# Mutating a nanobody against an MmpS family membrane protein

Target, an MmpS family membrane protein from Micromonosporaceae (possibly a single domain): MKRVMATVLIGATVLLSGACGSGDGGKHGEITYEVSGESGATADVTRVLPPEEGGNSSVTFAAQKLPLSQNARISKGTFEVRATASKGAATCRIVVDGKEADKRTGAPGKEVTCKATVAES

Starting nanobody, 126 residues: QVQLVESGGGPVEAGGSLRLSCAASGRTFSIFLMAWFRQAPGKEREFLSVLSRSGGFSSIADSVKGRFTMSRDPAKITVYLQMNGLKPEDTAVYYCAAITPGGETFIINEDGFDDWGQGTQVTVSS

The two are predicted to dock like this:
Amino acid sequence: MKRVMATVLIGATVLLSGACGSGDGGKHGEITYEVSGESGATADVTRVLPPEEGGNSSVTFAAQKLPLSQNARISKGTFEVRATASKGAATCRIVVDGKEADKRTGAPGKEVTCKATVAES
Amino acid sequence: QVQLVESGGGPVEAGGSLRLSCAASGRTFSIFLMAWFRQAPGKEREFLSVLSRSGGFSSIADSVKGRFTMSRDPAKITVYLQMNGLKPEDTAVYYCAAITPGGETFIINEDGFDDWGQGTQVTVSS
């Protein structure tokens, strides 16, 4: 079974702030990373850094309680989240400017990956 | 090596606000990520927020989302934690921490940060 990655094209100038918070990114929109799973599960959640932050590097938030939601400003590039649940399956979801760009559920105990690409000048 | 100094803690009534500061000195050009953690009595250190040098990577813990905001002064290597709507359960020592580049994967927990401040006490009374 093939996984489908959604590409979202958004006409945005630049995100307004580096602050985290739902809706606090201002009028240019937000990317939301969601990870869910079984009641009581935790997950290691990995976000891939944009090229201007070092390219190909990643940051892992260890043992996060599920469900988890993280917000970032929209910018041009590829946005990726990976998750492995402590038990059961993890579901990841990327929402770009209020629209779901990717959603996947992994097999129990396996890492799941969601990606979105934003092409905007 | 980087030295980190937190300030701005103190007593505050429930519902109030505080702004914490963390000033970095030393080899600050090497700092990649800065973060806030807190530790309440008898509890493990809890991740609160992280911000990259450029501001392009950020995250805030669900437990404080909507109430706490991390920011930085681009002219100085100083990060801030604005804390609004404070509750007695926010009582803790608040720590600033920094990671320098050293690999492809960075871990956001107590063990993954290279440099730590000494902490600043926040005490929220009802």

The site centred on the target's strand from Ser58 to Phe61, with Arg47, Leu49, Glu53 and Gln70 nearby. The binder's CDR3 paired with that strand through backbone hydrogen bonds, while CDR2 hydrogen-bonded to Glu53 and packed over the neighbouring side chains. Numbering is sequential along each chain, without an antibody scheme, and all mutations are in the binder. Every structure and binding outcome here was computed, and none was measured.

## 1. G56D/F57I

Predicted binding was weaker with G56D/F57I than with the starting design, the initial running best. The binder's Gly56 had made a backbone hydrogen bond to target Glu53, and its Phe57 had covered target Arg47, Leu49, Val59 and Phe61. The variant could not be placed reliably, so repulsion between the new aspartate and Glu53 was only a possibility.

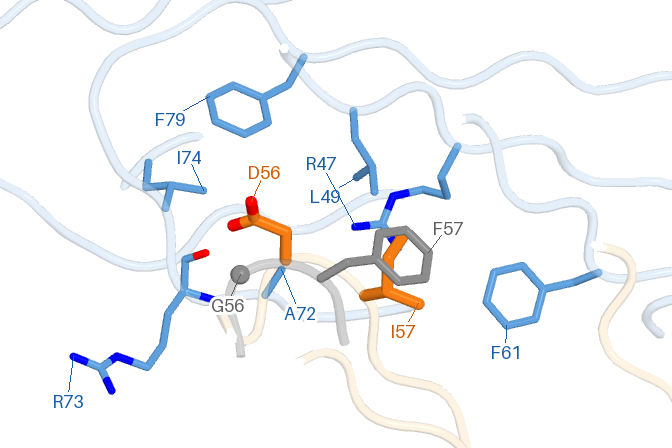
G56D/F57I near target Arg47, Leu49 and Phe61, with old side chains gray, new ones orange and target residues blue. Only one of the repeated predictions is pictured each time, with dashes for its possible hydrogen bonds; the text counts only contacts that most of the models share.

## 2. G55A/E104I

G55A/E104I left predicted affinity about the same and was not kept. The pose shifted, but binder position 55 still only grazed target Glu53, and Ile104 retained the backbone bond that Glu104 had made to target Ser58. A main-chain bond can survive a very different side chain.

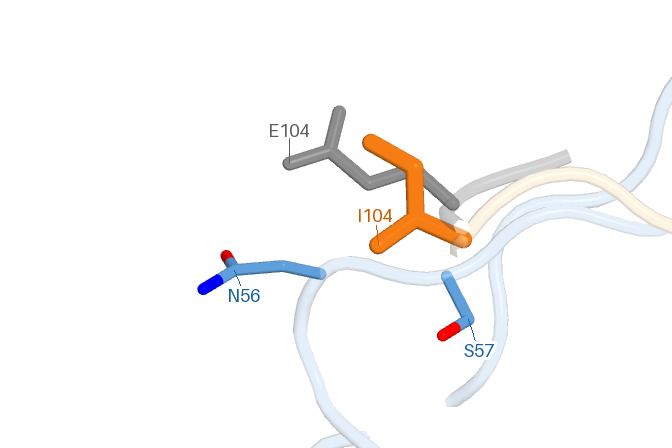
E104I beside target Asn56 and Ser57.

## 3. F106L/I108V

The F106L/I108V variant was predicted to bind about as well as the running best, which stayed in place. Both smaller residues preserved the backbone pairing in a shifted pose. Binder Leu106 gained packing on target Val59, while Val108 kept target Phe61 but stopped packing on Val59 and Thr60. The gains and losses may have cancelled.

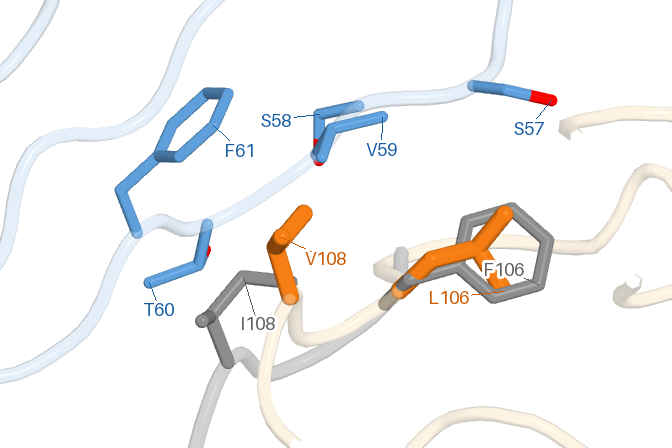
F106L/I108V along target Ser57 to Phe61.

## 4. S52Y/S58R

Predicted affinity fell with S52Y/S58R. Binder Ser52 had hydrogen-bonded to target Glu53, and the backbone of binder Ser58 to target Arg47. Bulky replacements might have crowded these contacts, but no dependable model of the complex emerged to show it.

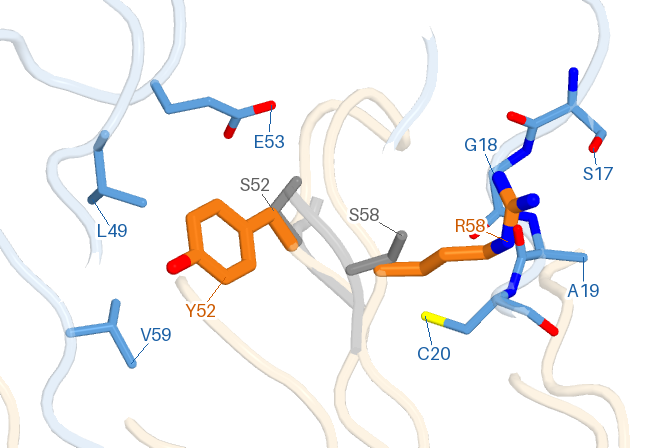
S52Y/S58R laid onto the earlier design's pose, near target Leu49, Glu53 and Val59.

## 5. S54D/F57I

S54D/F57I was predicted to diminish binding, and its placement was uncertain. The binder's Ser54 had hydrogen-bonded to target Glu53. Aspartate would exchange that hydroxyl for a like charge, a plausible penalty, although the aromatic ring at binder position 57 was removed too.

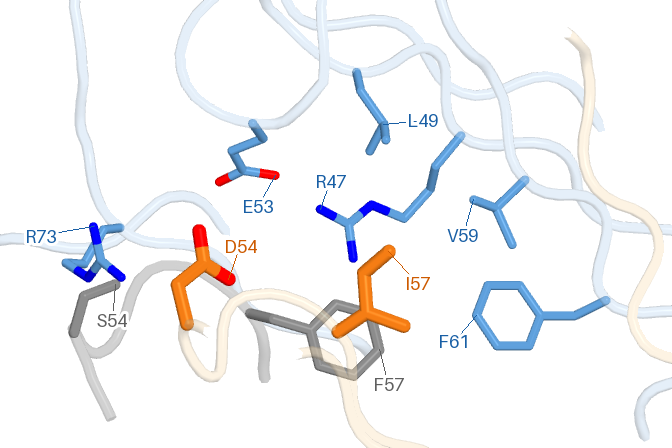
S54D/F57I with target Arg47, Leu49, Glu53, Val59 and Phe61.

## 6. E104D/I108E

With E104D/I108E, predicted binding was weaker. Both binder positions had paired with the target's backbone, and Ile108 had also packed on target Val59, Thr60 and Phe61. A carboxylate would suit that largely nonpolar surface poorly, but the pose was too uncertain to confirm this.

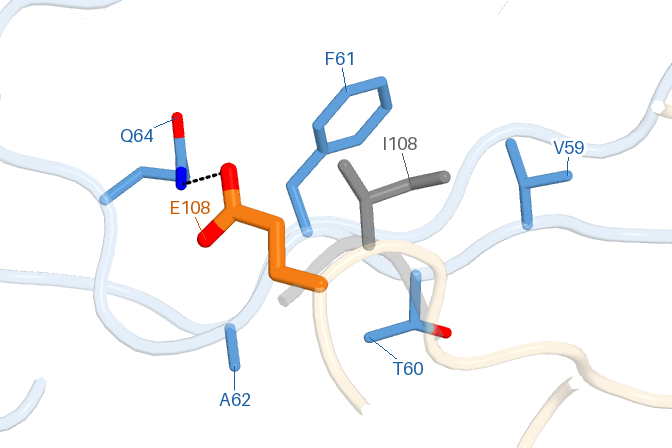
I108E beside target Val59, Thr60, Phe61 and Ala62.

## 7. G55E/F57I

Predicted affinity hardly changed with G55E/F57I, and the starting design remained the running best. Binder Glu55 merely brushed target Ala72 and Arg73. In a shifted pose, binder Ile57 still packed on target Arg47, Leu49 and Val59, though no longer on Phe61. Since isoleucine was tolerated here, the aspartates became the likelier causes in steps 1 and 5.

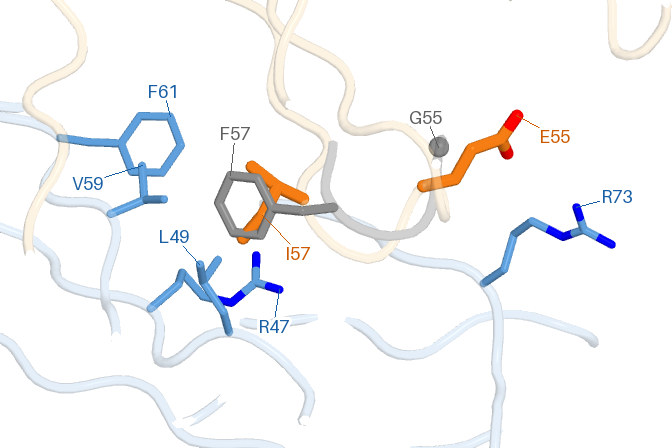
G55E/F57I near target Arg47, Leu49, Val59, Phe61 and Arg73.

## 8. G103R/E104S

G103R/E104S was predicted to boost binding and became the running best. Binder Gly103 had scarcely reached target Ser57, whereas Arg103 hydrogen-bonded to it through the backbone as the pose shifted. Binder Ser104 kept the pairing with target Ser58. The added bond may have secured this end of CDR3, though neither mutation was tested alone.

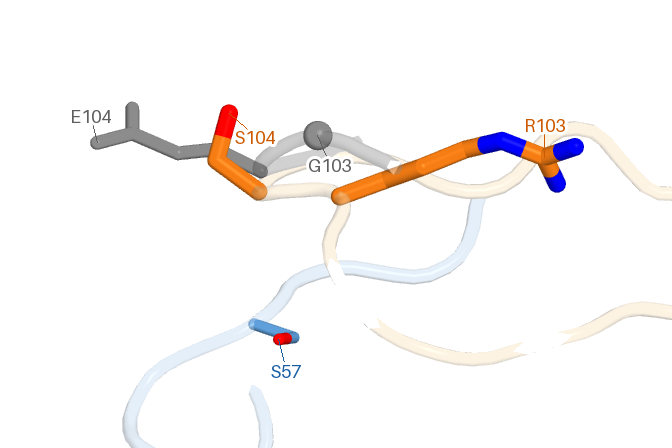
G103R/E104S beside target Ser57.

## 9. S54I/F57Y

The S54I/F57Y variant was predicted to bind far worse. In the running best, binder Ser54 lay only loosely against target Glu53, while binder Phe57 retained its broad packing. A nonpolar group beside the glutamate, or a hydroxyl pushed into the packed patch, could have been costly. With no trustworthy pose, the cause stayed open.

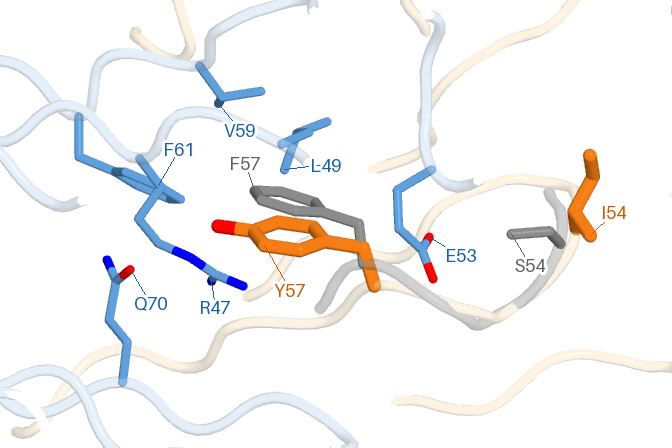
S54I/F57Y laid onto the earlier design's pose, near target Arg47, Leu49, Glu53 and Phe61.

## 10. F106Y/I107T

Predicted affinity rose with F106Y/I107T, and both mutations were carried forward. Binder Tyr106 kept the backbone bonds to target Ser58 and Thr60 and packed on target Leu49 and Val59, where phenylalanine had packed on Ser57 and Val59. Binder Thr107 largely withdrew from target Thr60, and binder Thr105 lost its hydrogen bond to target Ser58. The ring's new position may have outweighed those losses.

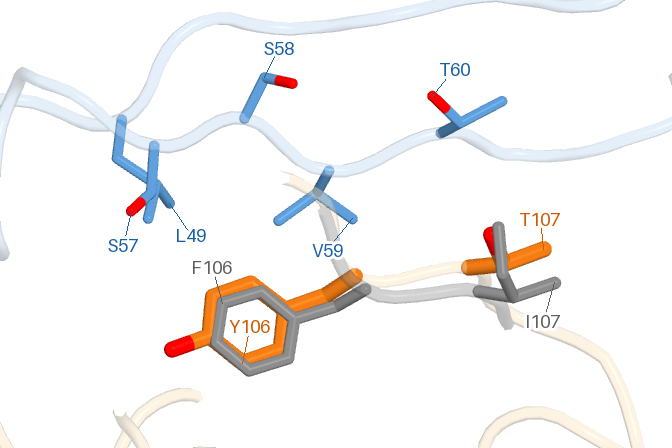
F106Y/I107T with target Leu49 and Ser57 to Thr60, the old binder laid onto the new pose.

## 11. F32M/S58D

F32M/S58D made predicted binding weaker. Binder Met32 packed on target Leu49 as phenylalanine had. Binder Asp58 kept the backbone bond to target Arg47 and added a salt bridge and a hydrogen bond with target Arg73, but binder Tyr106 lost contact with Leu49. The new polar contacts may not have repaid the cost of stripping water from a charged group.

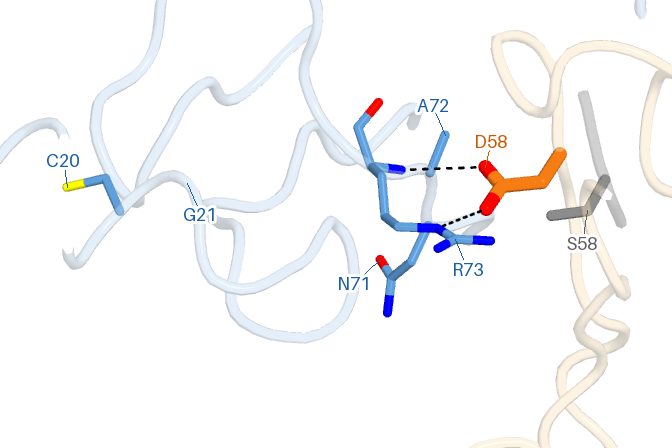
S58D near target Asn71, Ala72 and Arg73.

## 12. L33Y/I108M

Predicted affinity fell sharply with L33Y/I108M. Binder Tyr33 packed on target Val59, which leucine had only skimmed. Binder Met108 reproduced isoleucine's packing on target Val59 and Phe61 and its backbone pairing with Thr60. These contacts did not explain the drop.

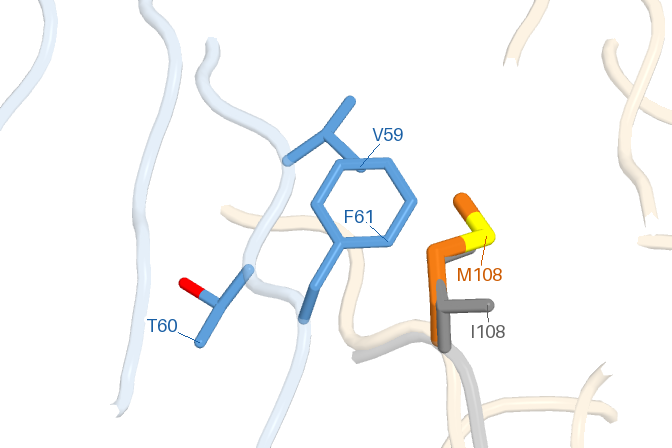
I108M against target Val59, Thr60 and Phe61.

## 13. V50M/Y106F

V50M/Y106F was predicted to diminish binding greatly. Binder Met50 reached target Val59 as well as Phe61, while binder Phe106 lacked tyrosine's contact with target Leu49. The pose shifted, binder Phe57 left Val59, and binder Ser58 lost its backbone bond to target Arg47. The longer methionine may have displaced CDR2, though the loss of tyrosine could also have contributed.

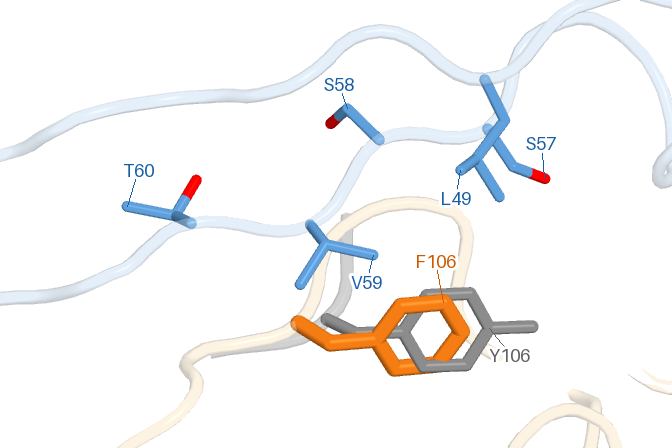
Y106F with target Leu49 and Ser57 to Thr60.

## 14. F57L/S59I

Predicted binding was much weaker with F57L/S59I. Binder Leu57 held target Val59 and Phe61 but lost Arg47 and Leu49, both of which isoleucine had kept in step 7. Binder Ile59 replaced serine's hydrogen bond to target Gln70 with packing, and binder Ser58 lost its backbone bond to target Arg47. CDR2 appeared to have given up both coverage and polar anchors.

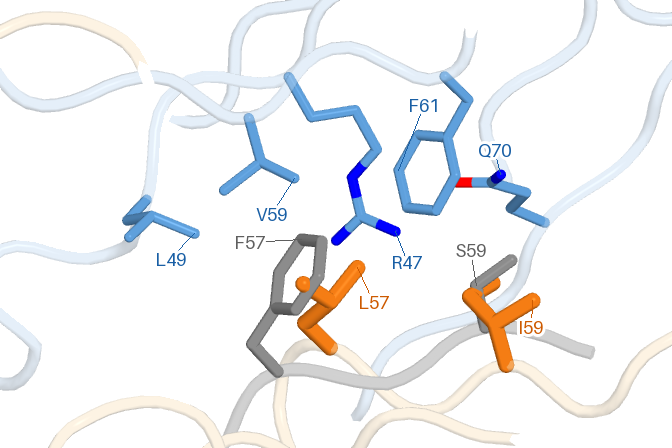
F57L/S59I among target Arg47, Leu49, Val59, Phe61 and Gln70.

## 15. S54L/F57Y

The S54L/F57Y variant was predicted to bind far worse and had no reliable pose. Leucine could not supply the hydrogen bond that binder Ser54 was making to target Glu53. As in step 9, a nonpolar residue at binder position 54 came together with Tyr57, so their effects could not be separated.

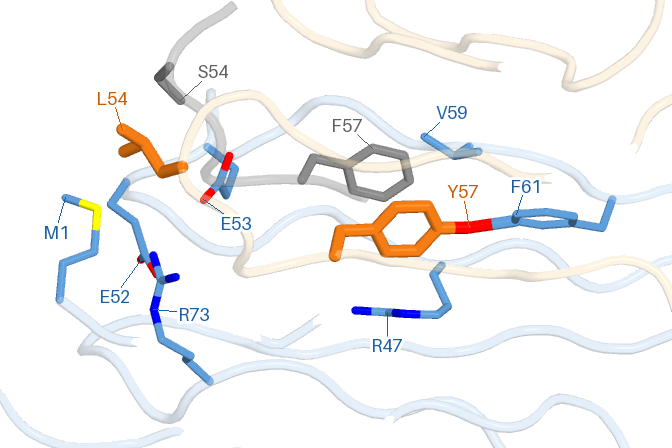
S54L/F57Y near target Arg47, Glu53, Val59 and Phe61.

## 16. S58G/P101R

Predicted binding was stronger with S58G/P101R, which became the running best. Binder Gly58 kept serine's backbone bond to target Arg47, and neither proline nor arginine at binder position 101 touched the target consistently. The contacts offered no explanation, although either mutation could have let its loop settle more comfortably.

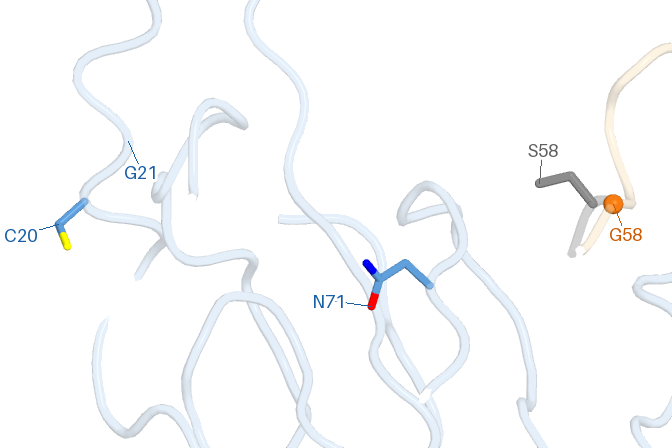
S58G near target Cys20, Gly21 and Asn71.

## 17. S52D/S104T

Predicted affinity fell steeply with S52D/S104T. Binder Ser52 had hydrogen-bonded to target Glu53, and Asp52 instead set a negative charge close to that carboxylate. Binder Thr104 preserved the backbone pairing with target Ser58. Repulsion at position 52 was the likelier cause, especially as the similarly branched Ile104 had been tolerated in step 2.

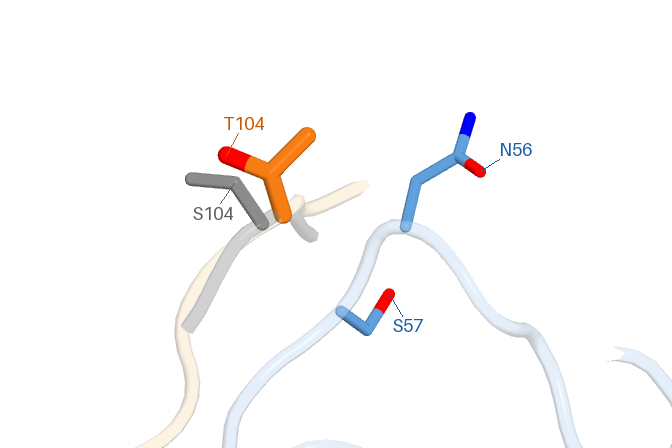
S104T beside target Asn56 and Ser57, the old binder laid onto the new pose.

## 18. F32I/Y106F

F32I/Y106F was predicted to diminish binding. Binder Ile32 hardly reached target Leu49, on which phenylalanine had packed. Binder Phe106 kept its backbone bonds but packed on target Ser57 in place of Val59. The pose shifted, and binder Arg103 lost its bond to Ser57. Poorer coverage of Leu49 and a looser CDR3 could each have contributed.

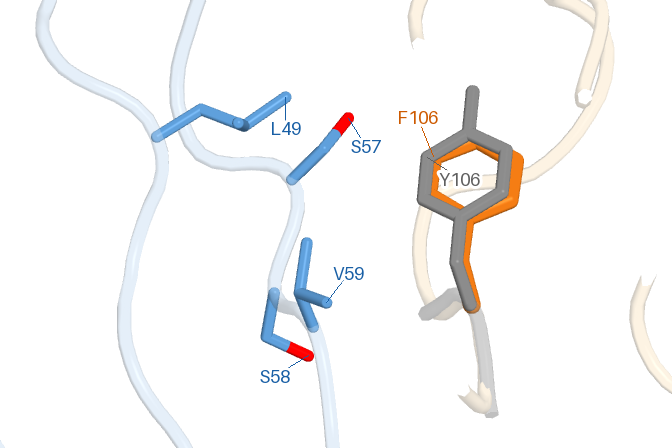
Y106F with target Leu49, Ser57, Ser58 and Val59.

## The final design

The best design came from step 16 and carried S58G/P101R/G103R/E104S/F106Y/I107T. It was predicted to bind far better than the starting nanobody, with a confidently modelled interface.

Final sequence: QVQLVESGGGPVEAGGSLRLSCAASGRTFSIFLMAWFRQAPGKEREFLSVLSRSGGFGSIADSVKGRFTMSRDPAKITVYLQMNGLKPEDTAVYYCAAITRGRSTYTINEDGFDDWGQGTQVTVSS

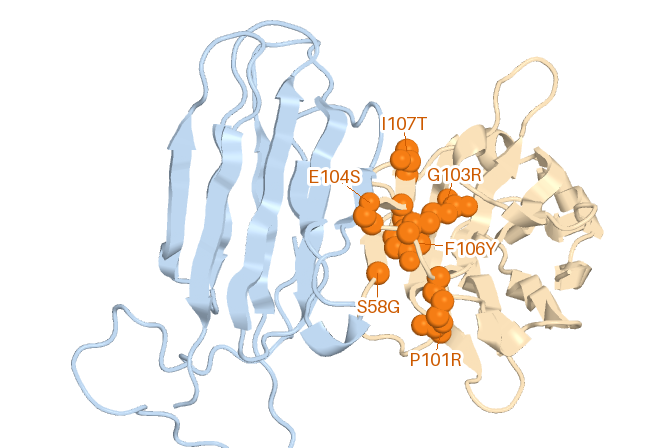
The whole final complex, with the target pale blue, the binder pale orange and the side chains that differ from the start as orange spheres.

## What this target wants from a binder

The predictions favored a CDR3 that paired with the target's strand, with binder positions 104, 106 and 108 bonding to the backbone of target Ser58 and Thr60, and Arg103 bonding to target Ser57. The preferred binder residues were serine at 104, tyrosine at 106 beside threonine at 107, and a branched nonpolar side chain at 108. Because mutations came in pairs, each individual preference remained an inference.

The models also favored nonpolar cover for target Leu49, Val59 and Phe61, supplied by binder Phe32, Phe47, Val50, Phe57 and Ile108. Phe57 spanned all three, and isoleucine was the only substitute there seen without a predicted loss. Around this patch, small binder residues fared best: Ser52, Ser54 and Gly56 bonding to target Glu53, Gly58 to target Arg47, and Ser59 to target Gln70.

The predictions argued against aspartate at binder positions 52, 54 and 56, all facing target Glu53, against bulky replacements for the CDR2 serines, and against a charge at 108. Larger or longer side chains at binder positions 33 and 50 added packing, and Asp58 added a salt bridge, yet each belonged to a variant with weaker predicted binding.